The site on this ketosteroid isomerase from a Deltaproteobacteria bacterium posed a mixed chemical problem. Built largely of loops, it placed greasy and aromatic side chains beside acidic groups and exposed backbone, so a binder had to cover nonpolar surface without stranding polar atoms. The starting binder was a helical miniprotein of 63 residues. All structures and outcomes here came from computation, and none was measured in an experiment.

Target sequence: MRATHGSIDPGDPWMKTVKEATPTPAQPAQHAGLSSFRLMSTGKKEEWIALFAEDCLFEDPVGVSPLDPAGKGHRKSGLAAFWEKSIGLGKMTVECRKAKPRGKECAFLVDSKNEVAGYPPLEVEAIVIYRVNDAGKIISVRAFWEYDTSVQSTLPV

Starting binder: GISEEARKALIFAVQYIRHKKIKGEPKEELEEKMEVFLELMKKLDEEAKEVLKKEFDKILAAM

The predicted pose of the binder on its target:
């Protein structure tokens, strides 16, 4: 059983709010990850991509998968395709259950749900590590969750 | 051909089953979900249903 937390106040200090024209957040990777989850949950594809540095590496899941058959991750130029074949398949919601920030890195425990009308929802629990650069742009996302790679798909994508 | 809506549904259904399989969901429960997906796909696009059935057969054969 995961550690019990007390009631979470909407103003809880670990839930940072970004203000226009504000200084660098104290926990920039946590801020970037929470922004990423919010943008995924609100369908903001281009704003989501804009969070990423030009030299980023996005791995979701880490390792070999149908969307990453070489297991090398996705560069920024591949994020639009990744969105269309994963996040954007339906209505995505991503909820942060826990965040453990260390400045330019943050580990998250997240629950995602992807819903297509009339279909059972796809629910995934993942551990996700975000890293950002000095500008607060995402340079690394490593999502750890289980995916069956034992069967080669021939879907037309 | 297969519409964009049907393509997304195909990808979703296969992702669903492959994730549940690796998480240890029993074969009987996977087969029940497969039938739900096939029924819904038939209503959307008969050609897409046949594509989905072939993918599901491959997954079952690997079990």
């Amino acid at each position: 059983m995961r550690a019990t937390h007390g009631s979470i106040d909407p103003g809880d200090p670990w839930m940072k709010t970004v203000k226009e024209a504000t200084p660098t957040p104290a926990q920039p990777a946590q801020h970037a990850g929470l922004s990423s989850f919010r943008l995924m949950s609100t369908g903001k594809k281009e704003e989501w991509i804009a969070l990423f540095a030009e030299d980023c590496l996005f791995e979701d899941p880490v390792g070999v998968s149908p969307l990453d058959p070489a297991g090398k991750g996705h560069r920024k130029s591949g994020l639009a395709a990744f969105w269309e074949k994963s996040i954007g398949l339906g209505k995505m919601t991503v909820e942060c259950r826990k965040a453990k920030p260390r400045g330019k890195e943050c580990a998250f425990l997240v629950d995602s749900k992807n819903e297509v009308a009339g279909y059972p929802p796809l629910e995934v629990e993942a551990i996700v590590i975000y890293r950002v650069n000095d500008a607060g742009k995402i340079i690394s996302v490593r999502a750890f969750w289980e995916y069956d790679t034992s069967v080669q798909s021939t879907l037309p994508v | 051909g297969i519409s964009e809506e049907a393509r997304k549904a195909l990808i979703f259904a296969v992702q669903y089953i492959r994730h549940k399989k690796i998480k240890g969901e029993p074969k009987e429960e996977l087969e029940e979900k497969m039938e739900v997906f096939l029924e819904l796909m038939k209503k959307l696009d008969e050609e897409a249903k046949e594509v989905l059935k072939k993918e599901f057969d491959k997954i079952l054969a690997a079990m």

Every edit was made in the binder, and any residue numbered above 63 belongs to the target.

## Mutant 1: F12H

F12, on the binder's first helix, lay against target N114, V116, Y119, P121 and L122. With histidine there, predicted binding was improved. H12 kept all of that packing except N114 and added a hydrogen bond to the P120 backbone. A compact ring with a polar nitrogen probably suited this mix of side chains and open backbone. F12H was carried forward in the current lead.

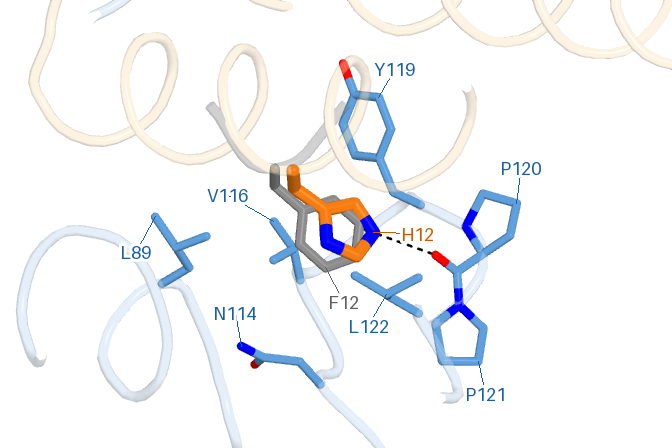
F12H beside target V116, Y119, P120, P121 and L122, with the old side chain gray, the new one orange and target residues blue. Each close-up shows one of several predicted models, with close polar atoms joined by dashes; some don't hold up in repeat predictions, and the text doesn't count them.

## Mutant 2: Q15I, F37M and L44I

Q15 hydrogen-bonded to the target's K85 backbone and touched V157. On the second helix, F37 covered Y119 and P120, while L44 only grazed Y119. The triple mutant scored about level with the current lead. I15 traded its hydrogen bond for packing on L122 and Y147, M37 kept the old partners, and I44 stayed marginal. Gains and losses may have cancelled.

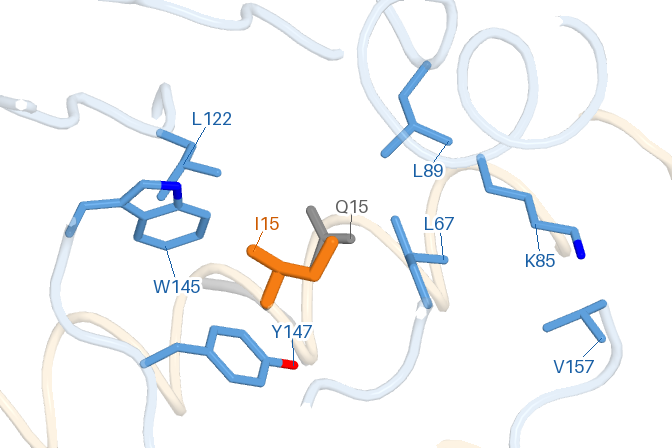
Q15I with target K85, L122, Y147 and V157.

## Mutant 3: R18Y, F37Q and L40R

R18 rested on target P66 and D148 and hydrogen-bonded to the backbone of D148 and V151. F37 and L40 both leaned on Y119, with F37 also reaching P120. This combination was predicted to bind far worse. Y18 still packed but made neither hydrogen bond, Q37 lost P120, and R40 put a charge beside Y119. Any of these could have contributed.

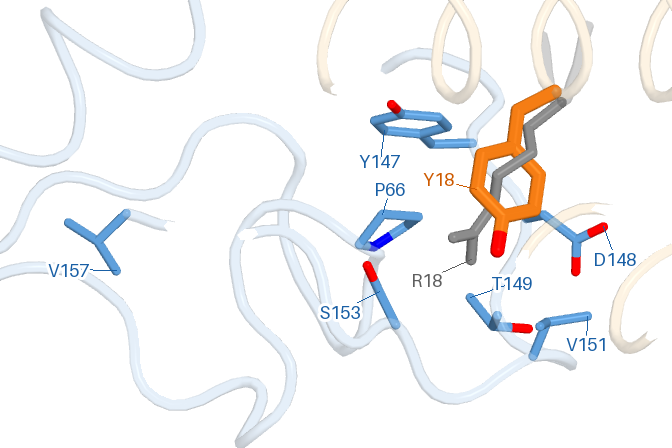
R18Y with target P66, Y147, D148 and V151.

## Mutant 4: K33M

K33, on the second helix, had no lasting contact with the target. Methionine left predicted binding essentially unchanged. M33 found no partner either, as expected for a position outside the interface.

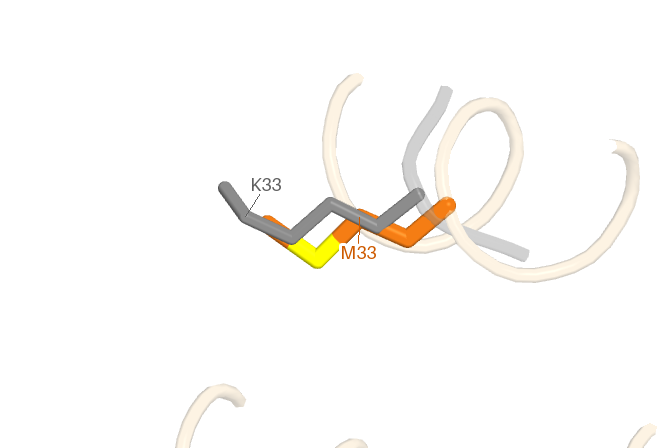
K33M, with no target residue near enough to draw.

## Mutant 5: K21R

K21 formed a salt bridge with target D148 and a hydrogen bond to S150. The arginine mutant ranked about the same as the current lead. R21 reproduced both interactions, suggesting that either long, positive side chain could serve.

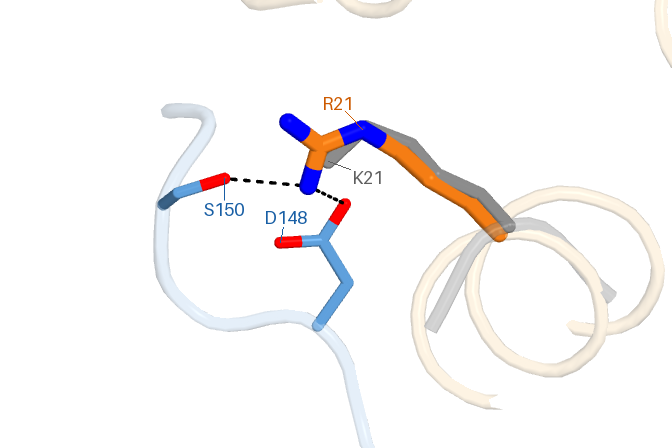
K21R with target D148 and S150.

## Mutant 6: H12R

H12 sat among target V116, Y119, P121 and L122, bonded to the P120 backbone. Arginine was computed to be strongly unfavorable. R12 touched only L89 and L122, and the hydrogen bond was gone. A long, charged chain apparently could not replace a ring in this largely nonpolar spot.

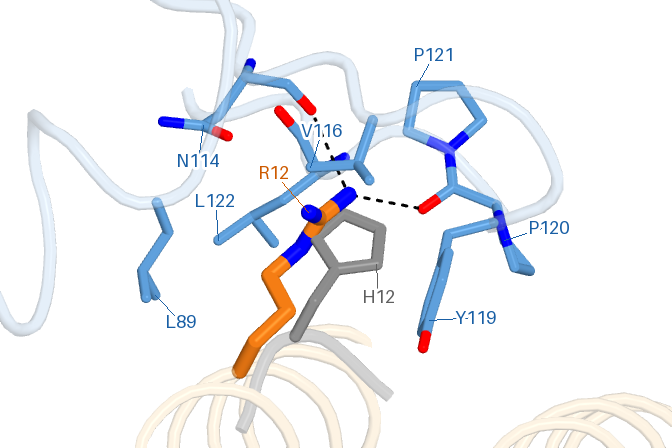
H12R with target L89, V116, Y119, P120 and L122.

## Mutant 7: I22K

I22, late in the first helix, packed against target E146 and D148. Predicted binding was sharply reduced with lysine. The mutant had no reliable modelled pose, so contacts could not explain the loss. A positive charge beside acids looked reasonable on paper, but proximity does not guarantee a salt bridge.

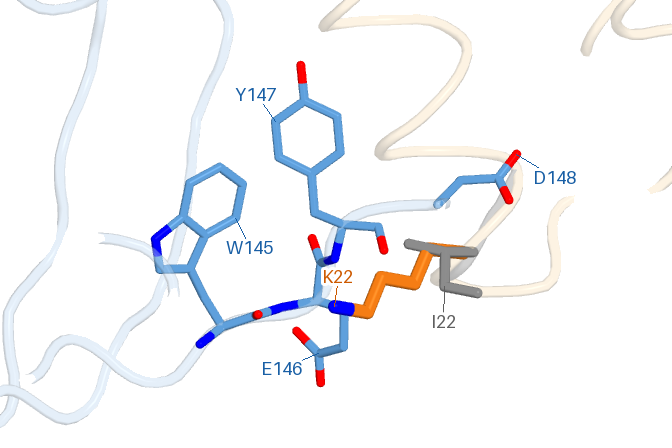
I22K laid onto the earlier design's pose, near target E146 and D148.

## Mutant 8: H12Y

Tyrosine replaced the histidine that bonded to the target's P120 backbone and packed on V116, Y119, P121 and L122. It scored below the current lead. Y12 actually made a richer network, bonding to the backbone of N114, P120 and L122, but binder I11 lost L89 and Q15 lost its bond to K85. The larger ring may have gained its contacts at its neighbors' expense.

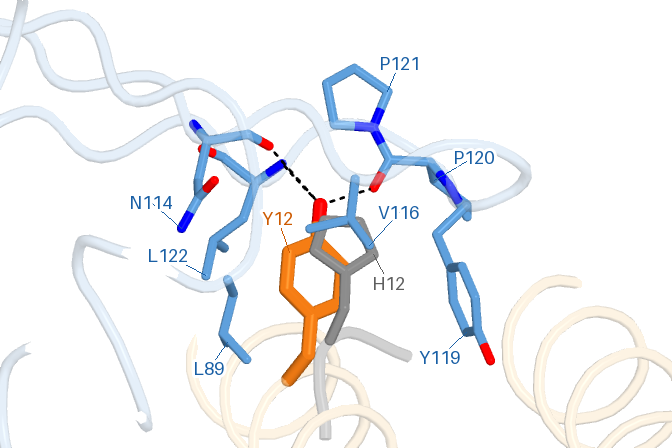
H12Y with target N114, V116, Y119, P120 and L122.

## Mutant 9: H12V, I22N and L40I

These edits replaced H12 in the patch around target P120, I22 beside E146 and D148, and L40 against Y119. The mutant ranked far worse, and no dependable pose emerged. Valine lacks histidine's ring and hydrogen-bonding nitrogens, a plausible cost, but the three edits could not be separated.

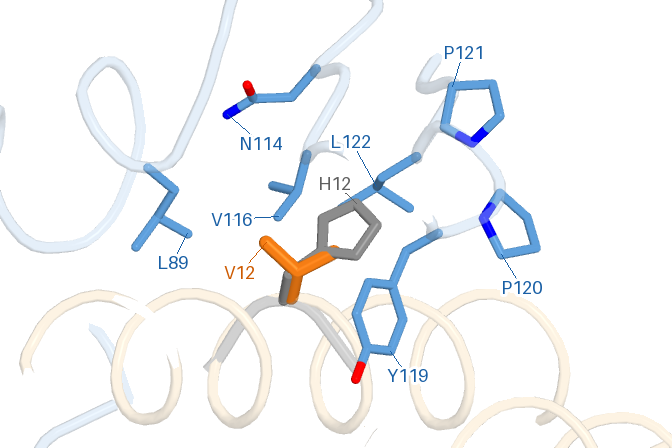
H12V laid onto the earlier design's pose, with target V116, Y119, P120 and L122.

## Mutant 10: K23G

K23 lay along target E146 and formed a salt bridge with it. Glycine was predicted to bind worse. G23 had no persistent target contact, so the lost charge pair was a likely cause, although glycine can also loosen a helix.

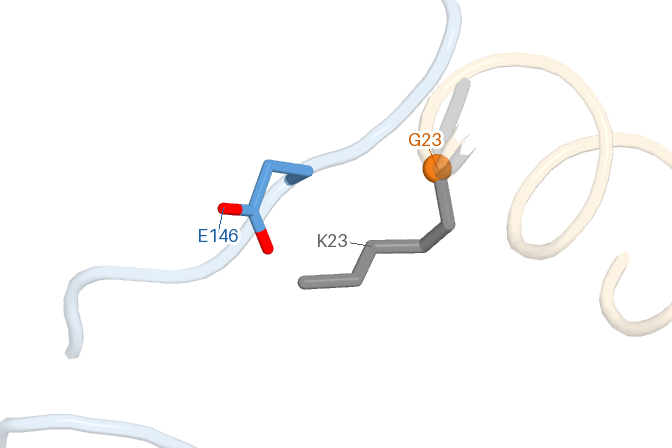
K23G with target E146.

## Mutant 11: E55S

E55, on the third helix, hydrogen-bonded to target S153 and T154 and packed on L155. Serine made no real difference to predicted binding, even though S55 merely brushed T154. Those hydrogen bonds were probably worth little, as is common where water competes for them.

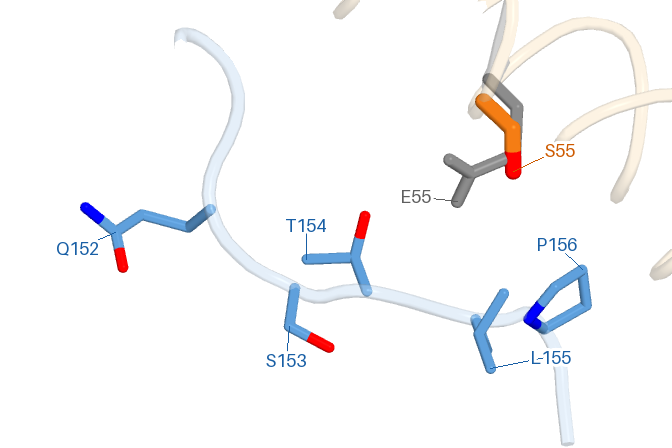
E55S with target S153, T154 and L155.

## Mutant 12: M41D

M41, on the second helix, hydrogen-bonded to target Y119 through its own backbone. Aspartate was computed to be unfavorable. D41 had no stable contact, and binder Q15 lost its bond to K85. Since aspartate has the same backbone, the effect was presumably indirect, perhaps a charge disturbing how the helices packed.

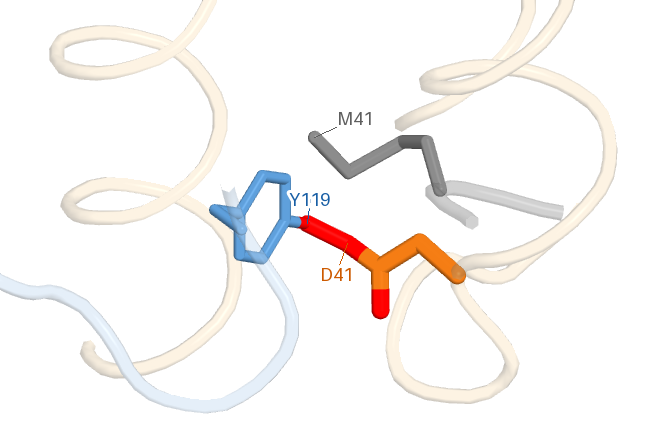
M41D with target Y119.

## Mutant 13: E55R

This edit reversed the charge of the glutamate that contacted target S153, T154 and L155. The mutant scored on a par with the current lead. R55 only skimmed T154, L155 and P156. Together with the serine result, this suggested that neither charge nor length mattered much here.

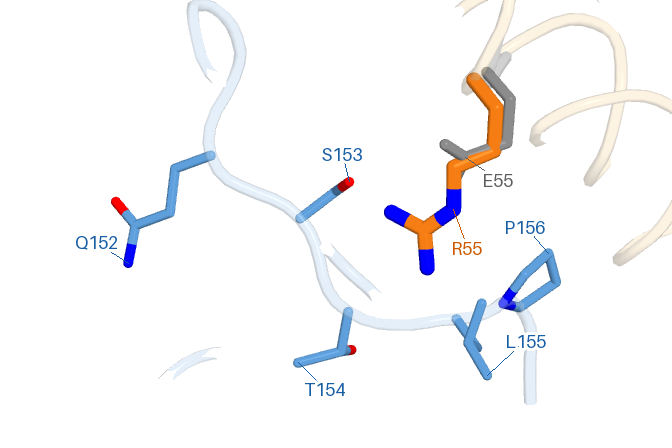
E55R with target T154, L155 and P156.

## Mutant 14: K8L

K8, early in the first helix, packed on target L89. With leucine, predicted binding was greatly reduced and the binder could not be placed with confidence. Pairing two leucines might have seemed natural, and there were no contacts to show why it fared badly.

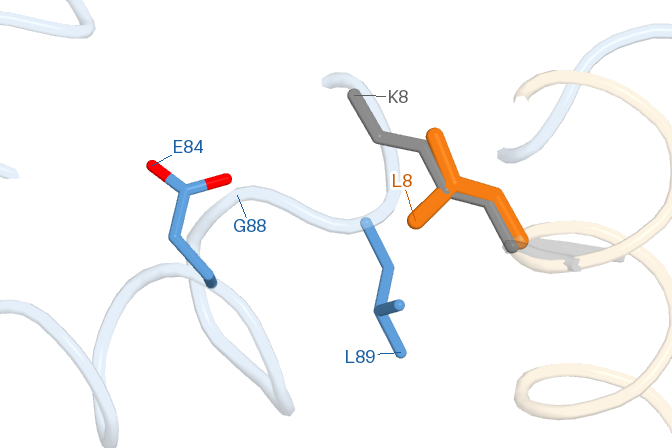
K8L laid onto the earlier design's pose, with target E84, G88 and L89.

## Mutant 15: K8A

The same lysine against target L89 was shortened to alanine. The mutant ranked worse, though less severely than the leucine version. A8 hardly reached L89. Since both nonpolar replacements lost ground, lysine's flexible reach or its charge may have mattered. It had paired with target E84 in the starting design, although not in the current lead.

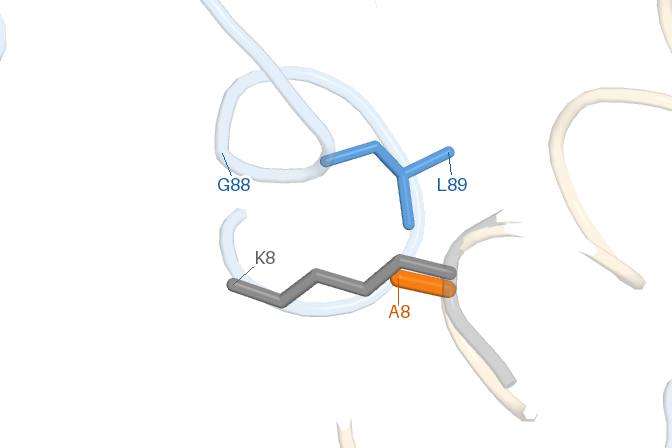
K8A with target G88 and L89.

## Mutant 16: Q15R

Q15 offered a hydrogen bond to the target's K85 backbone and touched V157. Arginine produced a large improvement in predicted binding. R15 kept both contacts and also bonded to the P156 backbone, while binder R18 gained a hydrogen bond to Y147. Arginine's length and multiple donors probably let it span separate stretches of backbone, which isoleucine could not have done. Q15R joined F12H in the current lead.

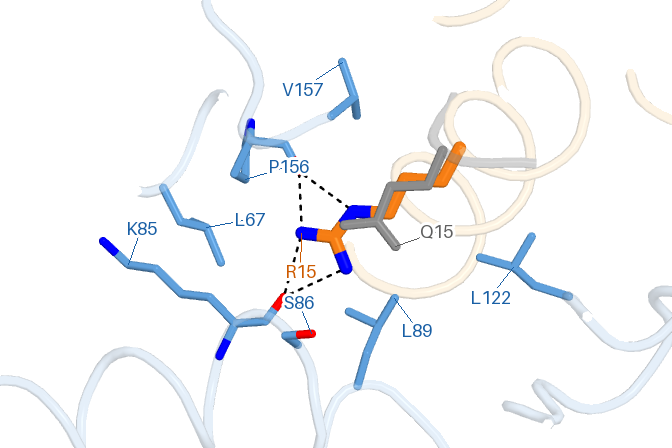
Q15R with target K85, S86, P156 and V157.

## Mutant 17: I11E, H19M and M41L

I11 packed on target L89, P156 and V157, H19 sat on L122 and V124, and M41 by now only grazed Y119. The set scored below the current lead. E11 gained a salt bridge to K85 but gave up P156 and V157, and binder R15 lost its bond to P156. M19 exchanged L122 for Y147, while L41 remained peripheral. The new charge pair may not have repaid the lost packing, but no edit was isolated.

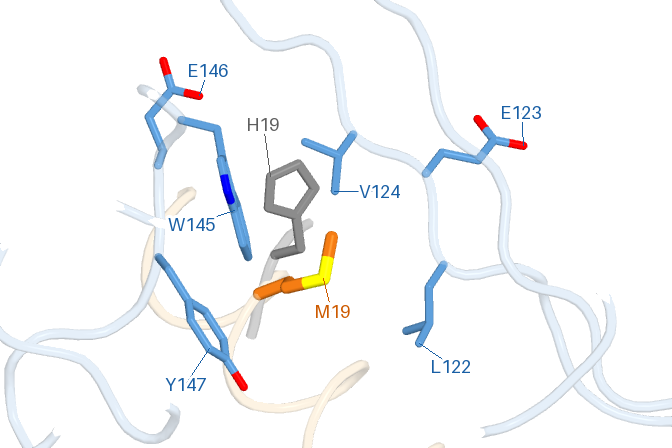
H19M with target L122, V124, W145 and Y147.

## Mutant 18: A62S

A62, near the binder's C-terminus, lightly touched target S150 and V151. Serine was predicted to bind worse. S62 just brushed V151, and binder R18 lost its hydrogen bond to Y147. Such faint direct contacts did not readily explain the drop.

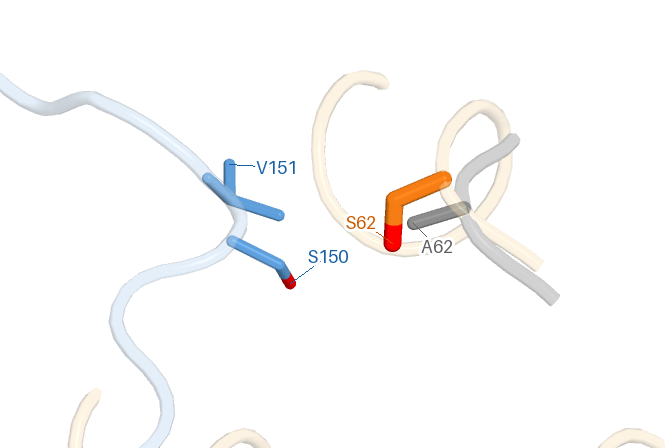
A62S with target S150 and V151.

## Mutant 19: Y16V, I22G and M41L

Y16 lay on target P120 and P121, I22 on E146 and D148, and M41 at the fringe of Y119. Together the edits were computed to be favorable, and all three were carried forward. V16 packed on L122, while G22 and L41 made only glancing contact. Binder R15 now lay against S86 and Y147, and R18 regained P66. Smaller side chains may have let the first helix settle differently, though no single edit could take the credit.

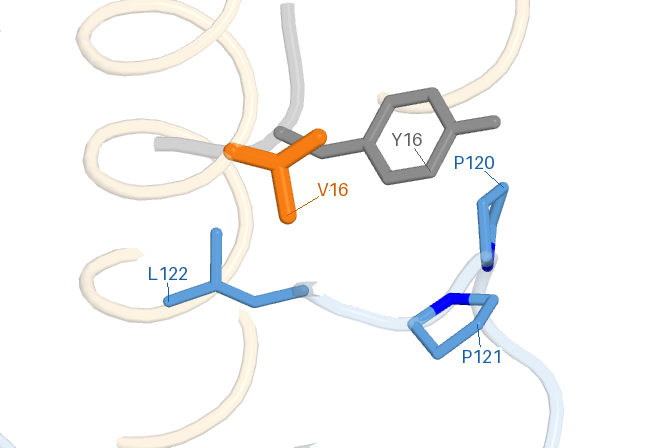
Y16V with target P120, P121 and L122.

## The overall best design

Mutant 19 was the best design, carrying F12H, Q15R, Y16V, I22G and M41L. It was predicted to bind far better than the start, with a confidently modelled interface.

Final binder: GISEEARKALIHAVRVIRHKKGKGEPKEELEEKMEVFLELLKKLDEEAKEVLKKEFDKILAAM

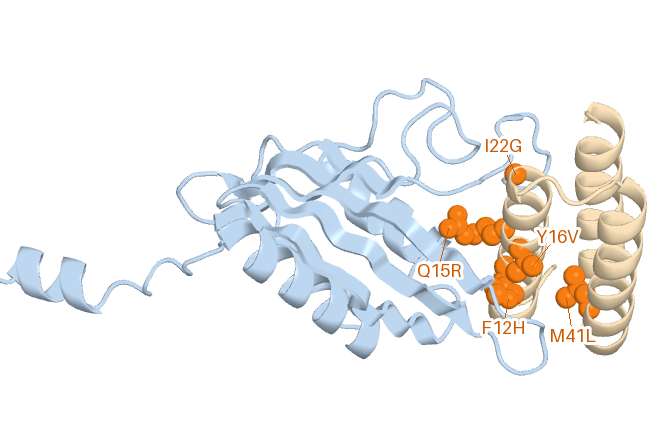
The whole final complex, with the target pale blue, the binder pale orange and side chains that differ from the start as orange spheres.

## What the target wanted

The predictions favored an interface carried by the binder's first helix. Position 12 did best with a compact, hydrogen-bonding ring against target V116, P121, L122 and the P120 backbone, and histidine outranked phenylalanine, tyrosine and arginine. Position 15 favored arginine, although its final pose showed packing on S86 and Y147 in place of the earlier backbone bonds.

Near the target's acidic E146 and D148, the models favored keeping R18, K23 and lysine or arginine at 21, while L89 was best met by lysine at 8. Binder I11, V16, H19, F37 and L40 covered the nonpolar surface around L89, Y119, L122 and V124, though none was tested alone. Positions 33 and 55 tolerated the changes tried.

The predictions argued against leucine or alanine at 8, glycine at 23, aspartate at 41 and serine at 62. They also strongly disfavored lysine at 22, where glycine was accepted in combination, so nearby acids did not justify adding positive charge everywhere.